# Binding a STAS/SEC14 domain: greasy side chains among charges

How can a small protein cover an oily surface bordered by both positive and negative charges? Its nonpolar side chains must fit without crowding, while its polar groups must find partners to replace the water they lose. The STAS/SEC14 domain-containing protein from unclassified Bacterioplanoides poses this problem, here for a helical minibinder of 92 residues.

Target sequence: MIDYLPISQGNALAFRIRGTVSLEQEQHWISELQKVIDEEGKLRMMVILEEDAQWGIKAGIEDLKFALKHSKEFEKIAIVSNSQVMKWLVSIDDFFASFLNISEQHFLPEQQAEAWQWVQQ

Starting binder: EEEEEEEEEKKRRLRRYLRESFPEFFSRAESQLDELASSSSSSSSSRSALLESLFDSLFRYIREFLFSKDITDEEQELFLSALDRLEELADQ

Here is the predicted structure of the unmutated complex.
């Protein structure tokens, strides 16, 4: 489930992800992102991951294909997630943190307002 | 500087791995998936687990370059090709 949040404006979009993302939901999400890239040239987003957020395998594949095709159009991505998901993401990134930190930053749920301000900067 | 030099060395090692070893790794995983699909044993949950593992591995490699702004066209095509093949396997 992908919820488009009403604080979204211009090239800065905000989403909440709950449960498993189906291929249909991912394709719709991608089409919304593509519209912003086409209209604004760049995309910034805050993605709030609920504890049960996960992608179905086909949806995850489509997500990565889109991200690879448009990697240069992503200016800032704020990931908002609980401490367990955050620990997993950070442990994966420890070796490569210097390659990724320019366009991605991780926030705890209580830091959502900070994440949204950072995305718009 | 030393930190910037270390980062470039890590990228060179990863690119070498992608060129020299990743294709064989992916080919072996495809063979395992084909064996599971044609096996007489109950393999649907094992196939799903292997697909997720292969996706996780591919995700880890892609993520190292995804937002670096210096991903090459060759690397992009390598990753997209691997993802297309994984999608075909997931459809089986």
């Amino acid at each position: 489930m992908i919820d488009y949040l009403p604080i979204s404006q211009g090239n800065a979009l905000a989403f909440r992800i709950r449960g498993t993302v189906s291929l249909e939901q991912e394709q719709h999400w991608i089409s919304e992102l593509q519209k912003v890239i086409d209209e604004e040239g760049k995309l910034r987003m805050m993605v709030i991951l609920e504890e049960d957020a996960q992608w179905g395998i086909k949806a995850g594949i489509e997500d990565l294909k889109f991200a690879l095709k448009h990697s240069k159009e992503f200016e800032k991505i704020a990931i908002v997630s609980n401490s367990q998901v955050m620990k997993w993401l950070v442990s994966i990134d420890d070796f490569f943190a210097s390659f990724l930190n320019i366009s991605e930053q991780h926030f705890l749920p209580e830091q959502q307002a900070e994440a949204w301000q950072w995305v718009q900067q | 500087e030393e930190e910037e030099e270390e980062e470039e060395e890590k990228k060179r090692r990863l690119r070498r791995y992608l060129r020299e070893s990743f294709p064989e790794f992916f080919s072996r995983a495809e063979s395992q998936l084909d064996e599971l699909a044609s096996s007489s044993s109950s393999s649907s949950s094992s196939r799903s687990a292997l697909l997720e593992s292969l996706f996780d591995s591919l995700f880890r490699y892609i993520r190292e370059f995804l937002f670096s702004k210096d991903i090459t066209d060759e690397e992009q095509e390598l990753f997209l090709s691997a993802l297309d093949r994984l999608e075909e396997l997931a459809d089986q």

All structures and binding outcomes here are computational predictions, not measurements. Every mutation is in the binder, and each variant is built on and compared with the running best, initially the starting binder.

## The target's helical face and acidic patch

Binder L80 lies against target K65, L68 and K69, and binder L86 against target I61. What does L80E + L86W do?

Result: The variant ranks far lower and is dropped. The model cannot place it reliably, so new contacts are unknown. Tryptophan may be too bulky beside target I61, but glutamate also removes a nonpolar contact.

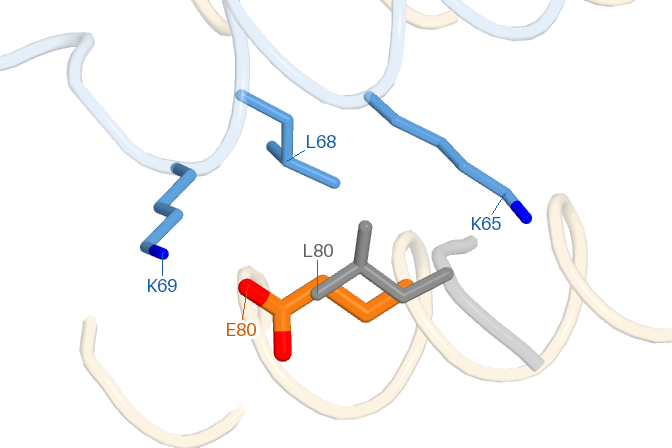
L80E beside target K65, L68 and K69, with the old side chain gray, the new one orange and target residues blue. Here and below, any dashes link polar atoms that lie close in one sampled model; the discussion ignores those that don't recur across predictions.

Binder E64 touches target F96, while L80 meets target K65, L68 and K69. How does E64R + L80N fare?

Result: The calculation favors it, making it the running best. R64 rests on target I92, N80 only grazes target K65 and L68, and binder F59 gains target W88. Exchanging an acid for a base near target D93 plausibly helps, though neither mutation is tested alone.

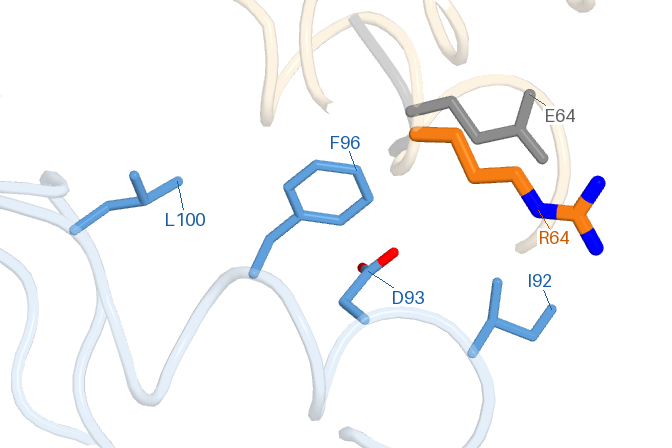
E64R with target I92, D93, F96 and L100.

Binder L58 brushes target L64, R63 pairs with target D93 and E104, and D91 pairs with target K58. R63 and K69 also hydrogen-bond to the backbone of target L89 and F74, respectively. What follows from L58Y + R63E + K69N + D91E?

Result: By the model, binding is much less likely, and no dependable complex emerges. R63E is a natural suspect because it points a negative charge at two acids.

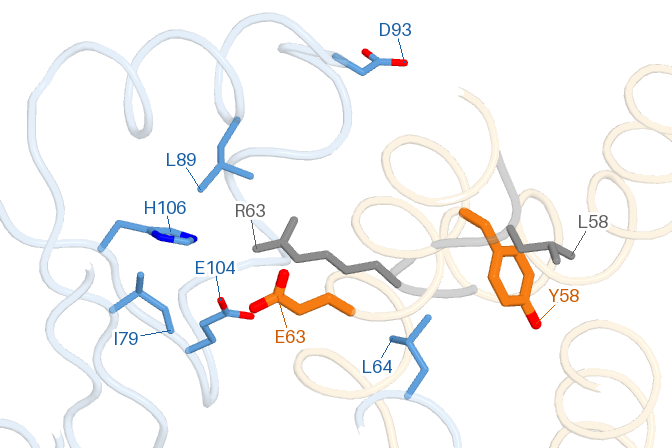
R63E and L58Y with target L64, L89, D93 and E104.

Binder R60 leans on target W88, and I62 on target L64 and L68. What is the effect of R60F + I62M?

Result: The pair is expected to hurt and is discarded. M62 keeps the same partners, but F60 moves to target I92 and F96, and binder F59 loses target W88. The new nonpolar contacts may not repay leaving that tryptophan.

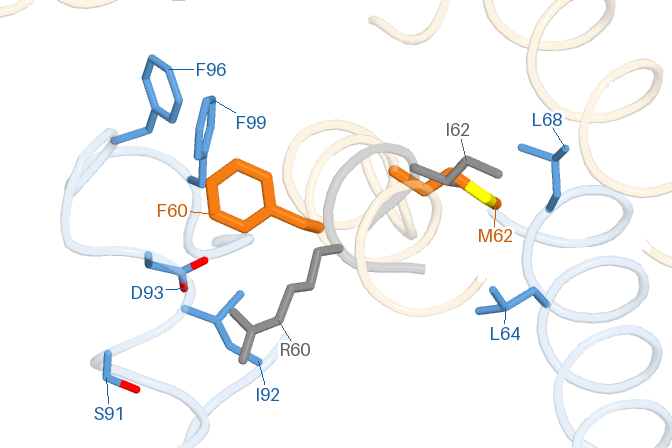
R60F and I62M with target L64, L68, I92 and F96.

## Binder helix 2 and its flanks

Binder K11 skims target I102, I62 meets target L64 and L68, L66 meets target A67 and L68, and S68 has no lasting partner. Where does K11R + I62A + L66I + S68L rank?

Result: It ranks higher and becomes the running best. A62 retains both leucines, I66 adds target S71, and neither R11 nor L68 holds a partner. Binder R60 gains hydrogen bonds to target S91 and the W88 backbone. Reshaping helix 2 may let it sit closer, although credit cannot be divided.

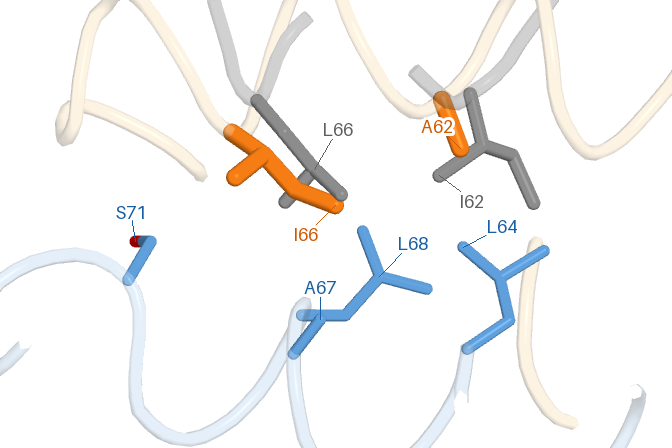
L66I and I62A with target L64, A67, L68 and S71.

Binder R13 grazes target F95, A90 grazes target I57, and D91 pairs with target K58. Binder K69 lies along target S71 and K72 and bonds to the target F74 backbone. What about R13H + K69E + A90I + D91G?

Result: The combination is computed to be unfavorable. H13 reaches target F99 and I90 settles on target I57, but E69 loses the backbone bond, G91 loses the salt bridge, and R60's new hydrogen bonds vanish. These polar losses probably outweigh the added packing.

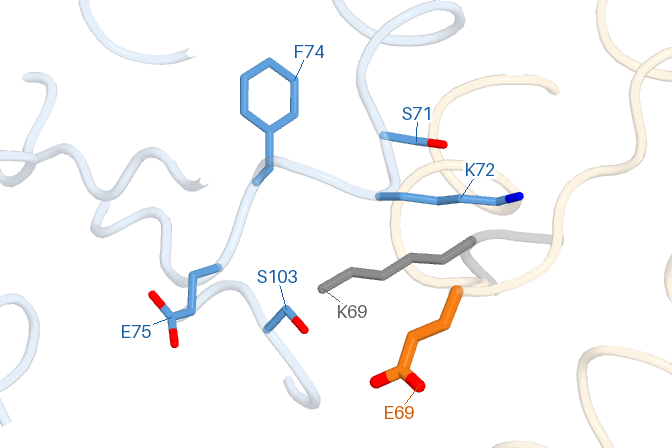
K69E with target S71, K72 and F74.

Binder Y17 touches target F96, L18 lacks a regular partner, and L51 brushes target I57. Binder E87 contacts target K58 and I61, close to the like-charged target E62. How does Y17H + L18F + L51A + E87H compare?

Result: The calculation disfavors it. F18 finds target F95, A51 still brushes target I57, and H87 keeps only target K58. Both H17 and binder L14 let go of target F96, and uncovering that ring may cost more than relieving the repulsion gains.

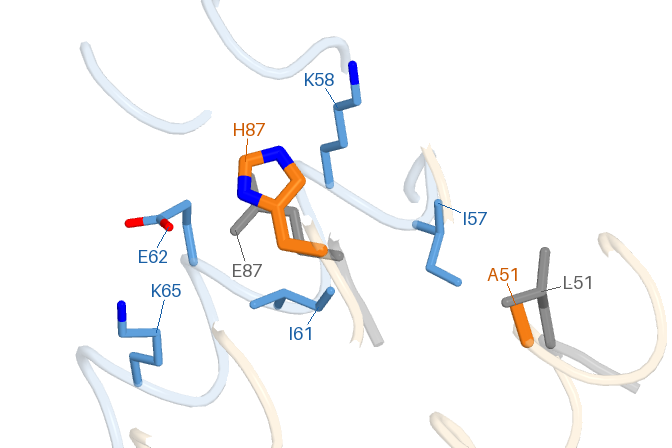
E87H and L51A with target I57, K58, I61 and E62.

Binder R11 has no fixed partner, while F55 spans target I57, G60, I61 and L64. Binder F67 meets target L100 and E104, and L83 meets target I61, K65 and L64. What does R11H + F55H + F67I + L83I change?

Result: It is expected to hurt badly. H11 reaches target F99, I83 keeps its partners, and I67 makes only glancing contacts. H55 retains just target I57, suggesting that a smaller, polar ring covers this greasy patch poorly.

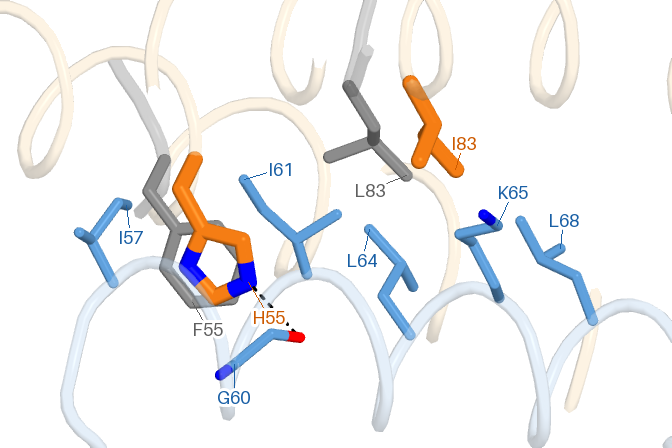
L83I and F55H with target I57, G60, I61, L64 and K65.

Binder L58 brushes target L64, and A62 sits against target L64 and L68. What happens with L58Y + A62D?

Result: This variant ranks much lower, with no trustworthy bound arrangement. Burying aspartate against leucines should be costly, but L58Y now appears in two unplaceable variants and may also contribute.

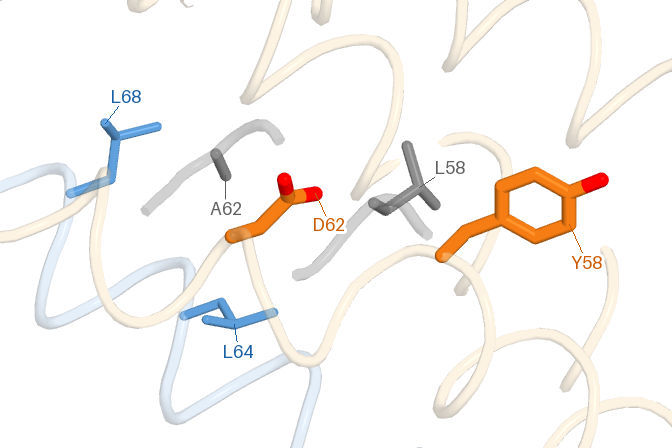
A62D and L58Y with target L64 and L68.

## The rim and the target's phenylalanines

Binder R11 remains unpartnered, and K69 contacts target S71, K72 and the F74 backbone. How does R11I + K69R fare?

Result: Its rank is essentially unchanged, so the running best stays. I11 finds no partner, while R69 keeps target K72 and the backbone bond. Either long, basic side chain appears able to serve here.

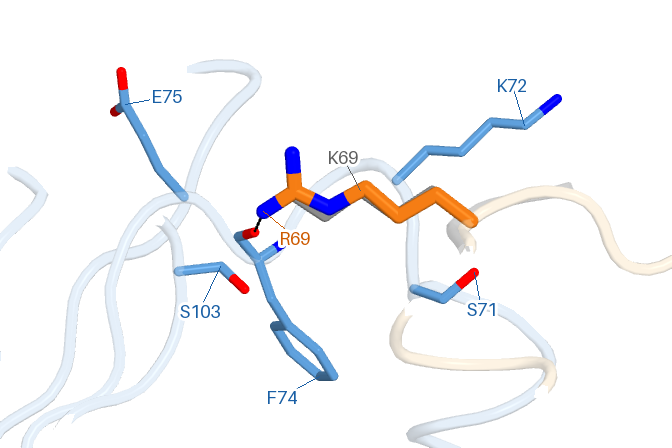
K69R with target S71, K72 and F74.

Binder L83 nestles against target I61, L64 and K65, and A90 grazes target I57. What is the outcome of L83W + A90I?

Result: The variant is less likely to bind, by the model. W83 keeps the same neighbors and I90 presses on target I57, yet binder R60 loses target W88 and S91. Extra bulk on helix 3 may shift the binder.

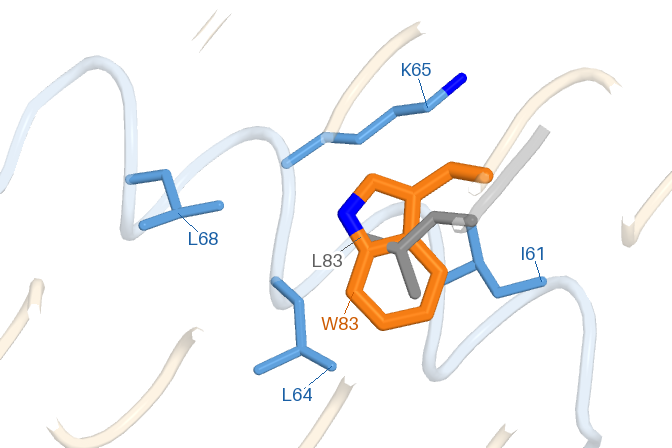
L83W with target I61, L64, K65 and L68.

Binder E7 makes no consistent contact, and F67 lies against target L100 and E104. Where does E7F + F67I rank?

Result: The pair is computed to be favorable and is carried forward. F7 covers target F99 and I102, and I67 meets target F99 and L100. Binder K10 gains a hydrogen bond to target S98, and binder L68 reaches target F96. Wider coverage of this nonpolar patch is the likely benefit. F67I also appeared alongside F55H in a much poorer variant, so its own effect remains uncertain.

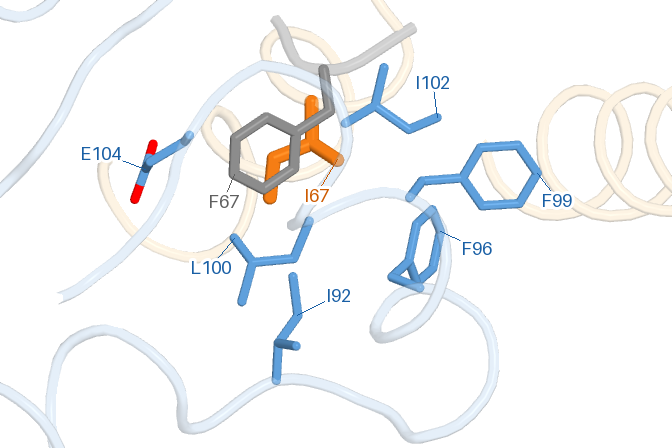
F67I with target F96, F99, L100 and E104.

Binder E4 has no regular partner, and A90 skims target I57. What does E4G + A90L do?

Result: The calculation is about neutral, and the pair is not kept. G4 stays unpartnered and L90 reaches target I57 and K58, but binder F55 loses target L64 and E87 loses target I61. Gains and losses may cancel.

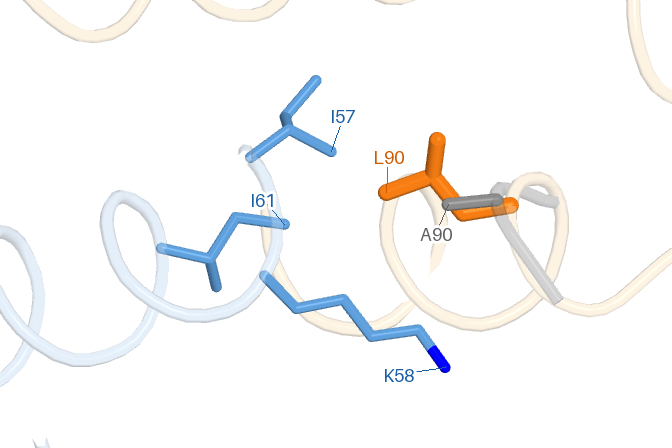
A90L with target I57, K58 and I61.

Binder Y17 touches target F96, and R63 engages target E104 and the L89 backbone. Binder I66 meets target A67, L68 and S71, while L86 rests on target I61. What follows from Y17S + R63K + I66L + L86R?

Result: It is strongly disfavored by the calculation. K63 preserves both polar links, but S17 loses target F96, L66 loses target S71, and R86 only skims target I57 and I61. Binder L18 and F55 also shed contacts, so weakened nonpolar packing is the likelier cause.

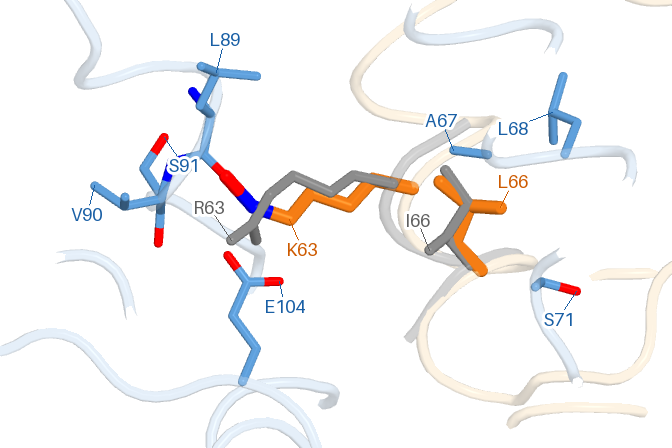
R63K and I66L with target A67, L68, S71, L89 and E104.

Binder F7 covers target F99 and I102, and R64 pairs with target D93 while touching F96. Binder D84 pairs with target K65, and E87 contacts target K58 and I61. How does F7I + R64A + D84S + E87D compare?

Result: The rank falls sharply. I7 only grazes target N101 and I102, A64 loses its partners, and S84 offers target K65 a hydrogen bond instead of a salt bridge. D87 gains a bridge to target K58, apparently too little compensation.

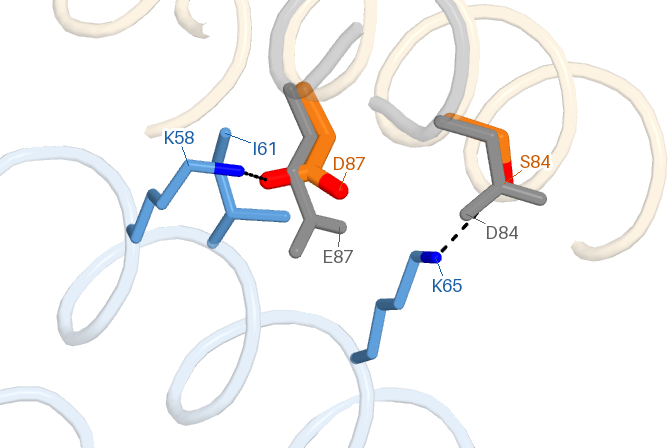
E87D and D84S with target K58, I61 and K65.

## The binder's phenylalanines and loop

Binder F55 spans target I57, G60, I61 and L64, and K69 contacts target S71, K72 and the F74 backbone. What is the effect of F55Y + K69G?

Result: These mutations are expected to hurt. Y55 bonds to the target G60 backbone but loses target L64, while G69 gives up its own backbone bond. Either loss could be responsible.

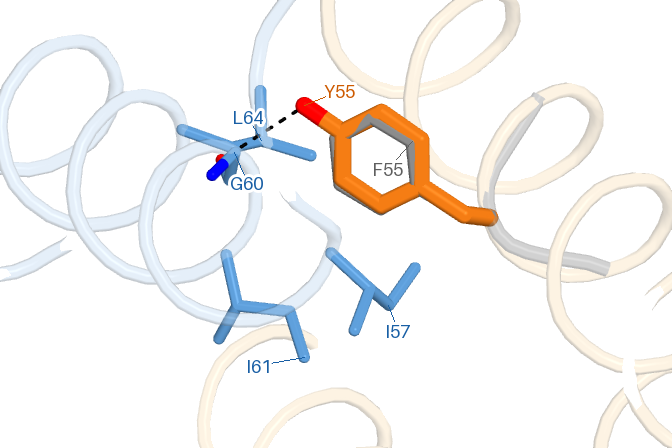
F55Y with target I57, G60, I61 and L64.

Binder R11 now touches target F99, and L18 touches target F96. Binder F55 covers its patch around target G60, and F59 meets target L64 and W88. What about R11F + L18Y + F55M + F59L?

Result: The model makes binding far less likely. F11 and L59 keep their partners, Y18 adds a hydrogen bond to target D93, and M55 loses target I57 and L64. The contacts explain the large drop only partly, though flat rings may fill this surface better.

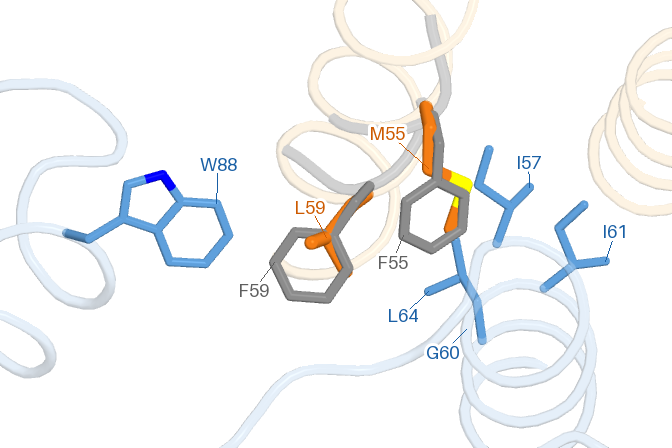
F55M and F59L with target I57, G60, I61, L64 and W88.

Binder L14 meets target F95, F96 and F99, L58 brushes target L64, and F59 meets target L64 and W88. Binder K69 contacts target S71, K72 and the F74 backbone. What does L14M + L58F + F59G + K69Y do?

Result: It is computed to be highly unfavorable. M14 loses target F99, G59 scarcely reaches target L64, and F58 and Y69 hold no partners. Removing F59's ring probably leaves a gap, compounding the other losses.

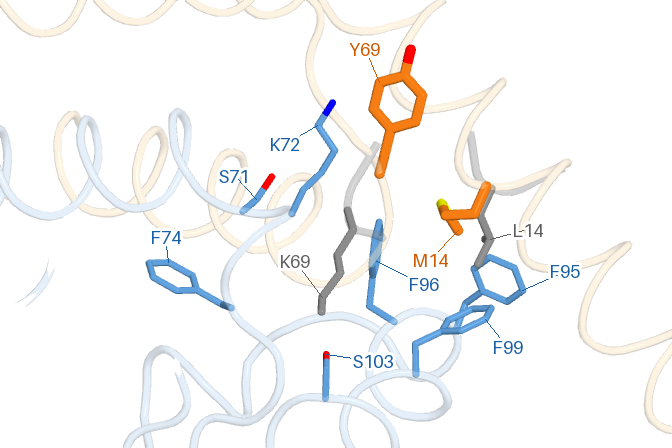
L14M and K69Y with target S71, K72, F74, F95, F96 and F99.

## What this target wants

The overall best carries E7F + K11R + I62A + E64R + L66I + F67I + S68L + L80N. It ranks far above the start, with a confidently predicted interface.

Final binder: EEEEEEFEEKRRRLRRYLRESFPEFFSRAESQLDELASSSSSSSSSRSALLESLFDSLFRYARRFIILKDITDEEQELFNSALDRLEELADQ

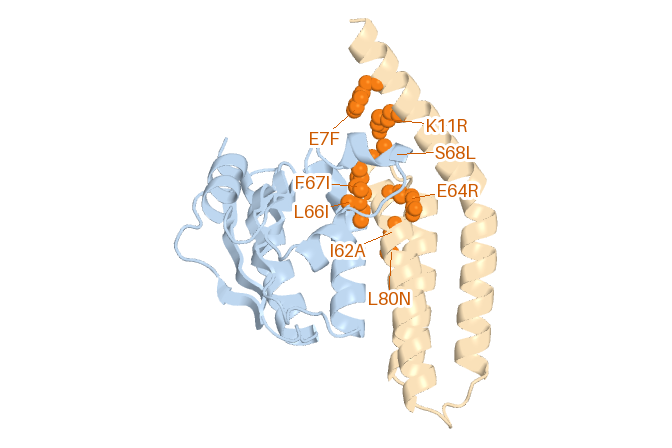
The final complex, with the target pale blue, the binder pale orange and side chains that differ from the start as orange spheres.

Because mutations always come in groups, preferences at single positions are inferences. The predictions favor covering two nonpolar regions. On the target helix bearing I57, I61, L64 and L68, they favor binder phenylalanines at 55 and 59, a small nonpolar residue at 62, isoleucine at 66 and leucines at 83 and 86. Around target F95, F96 and F99, they favor binder F7, L14, Y17, L18, I67 and L68.

At the edges, they favor matched polar groups: binder R60 by target W88 and S91, bases at 63 and 64 facing target E104 and D93, lysine or arginine at 69 for the target F74 backbone, and acids at 84 and 91 facing target K65 and K58.

The calculation disfavors variants with acids at binder 62 or 63, aromatic rings at 58, tryptophan at 83 or 86, or replacements for F55 and F59. Extra bulk at 90 brings no predicted gain in the combinations tried.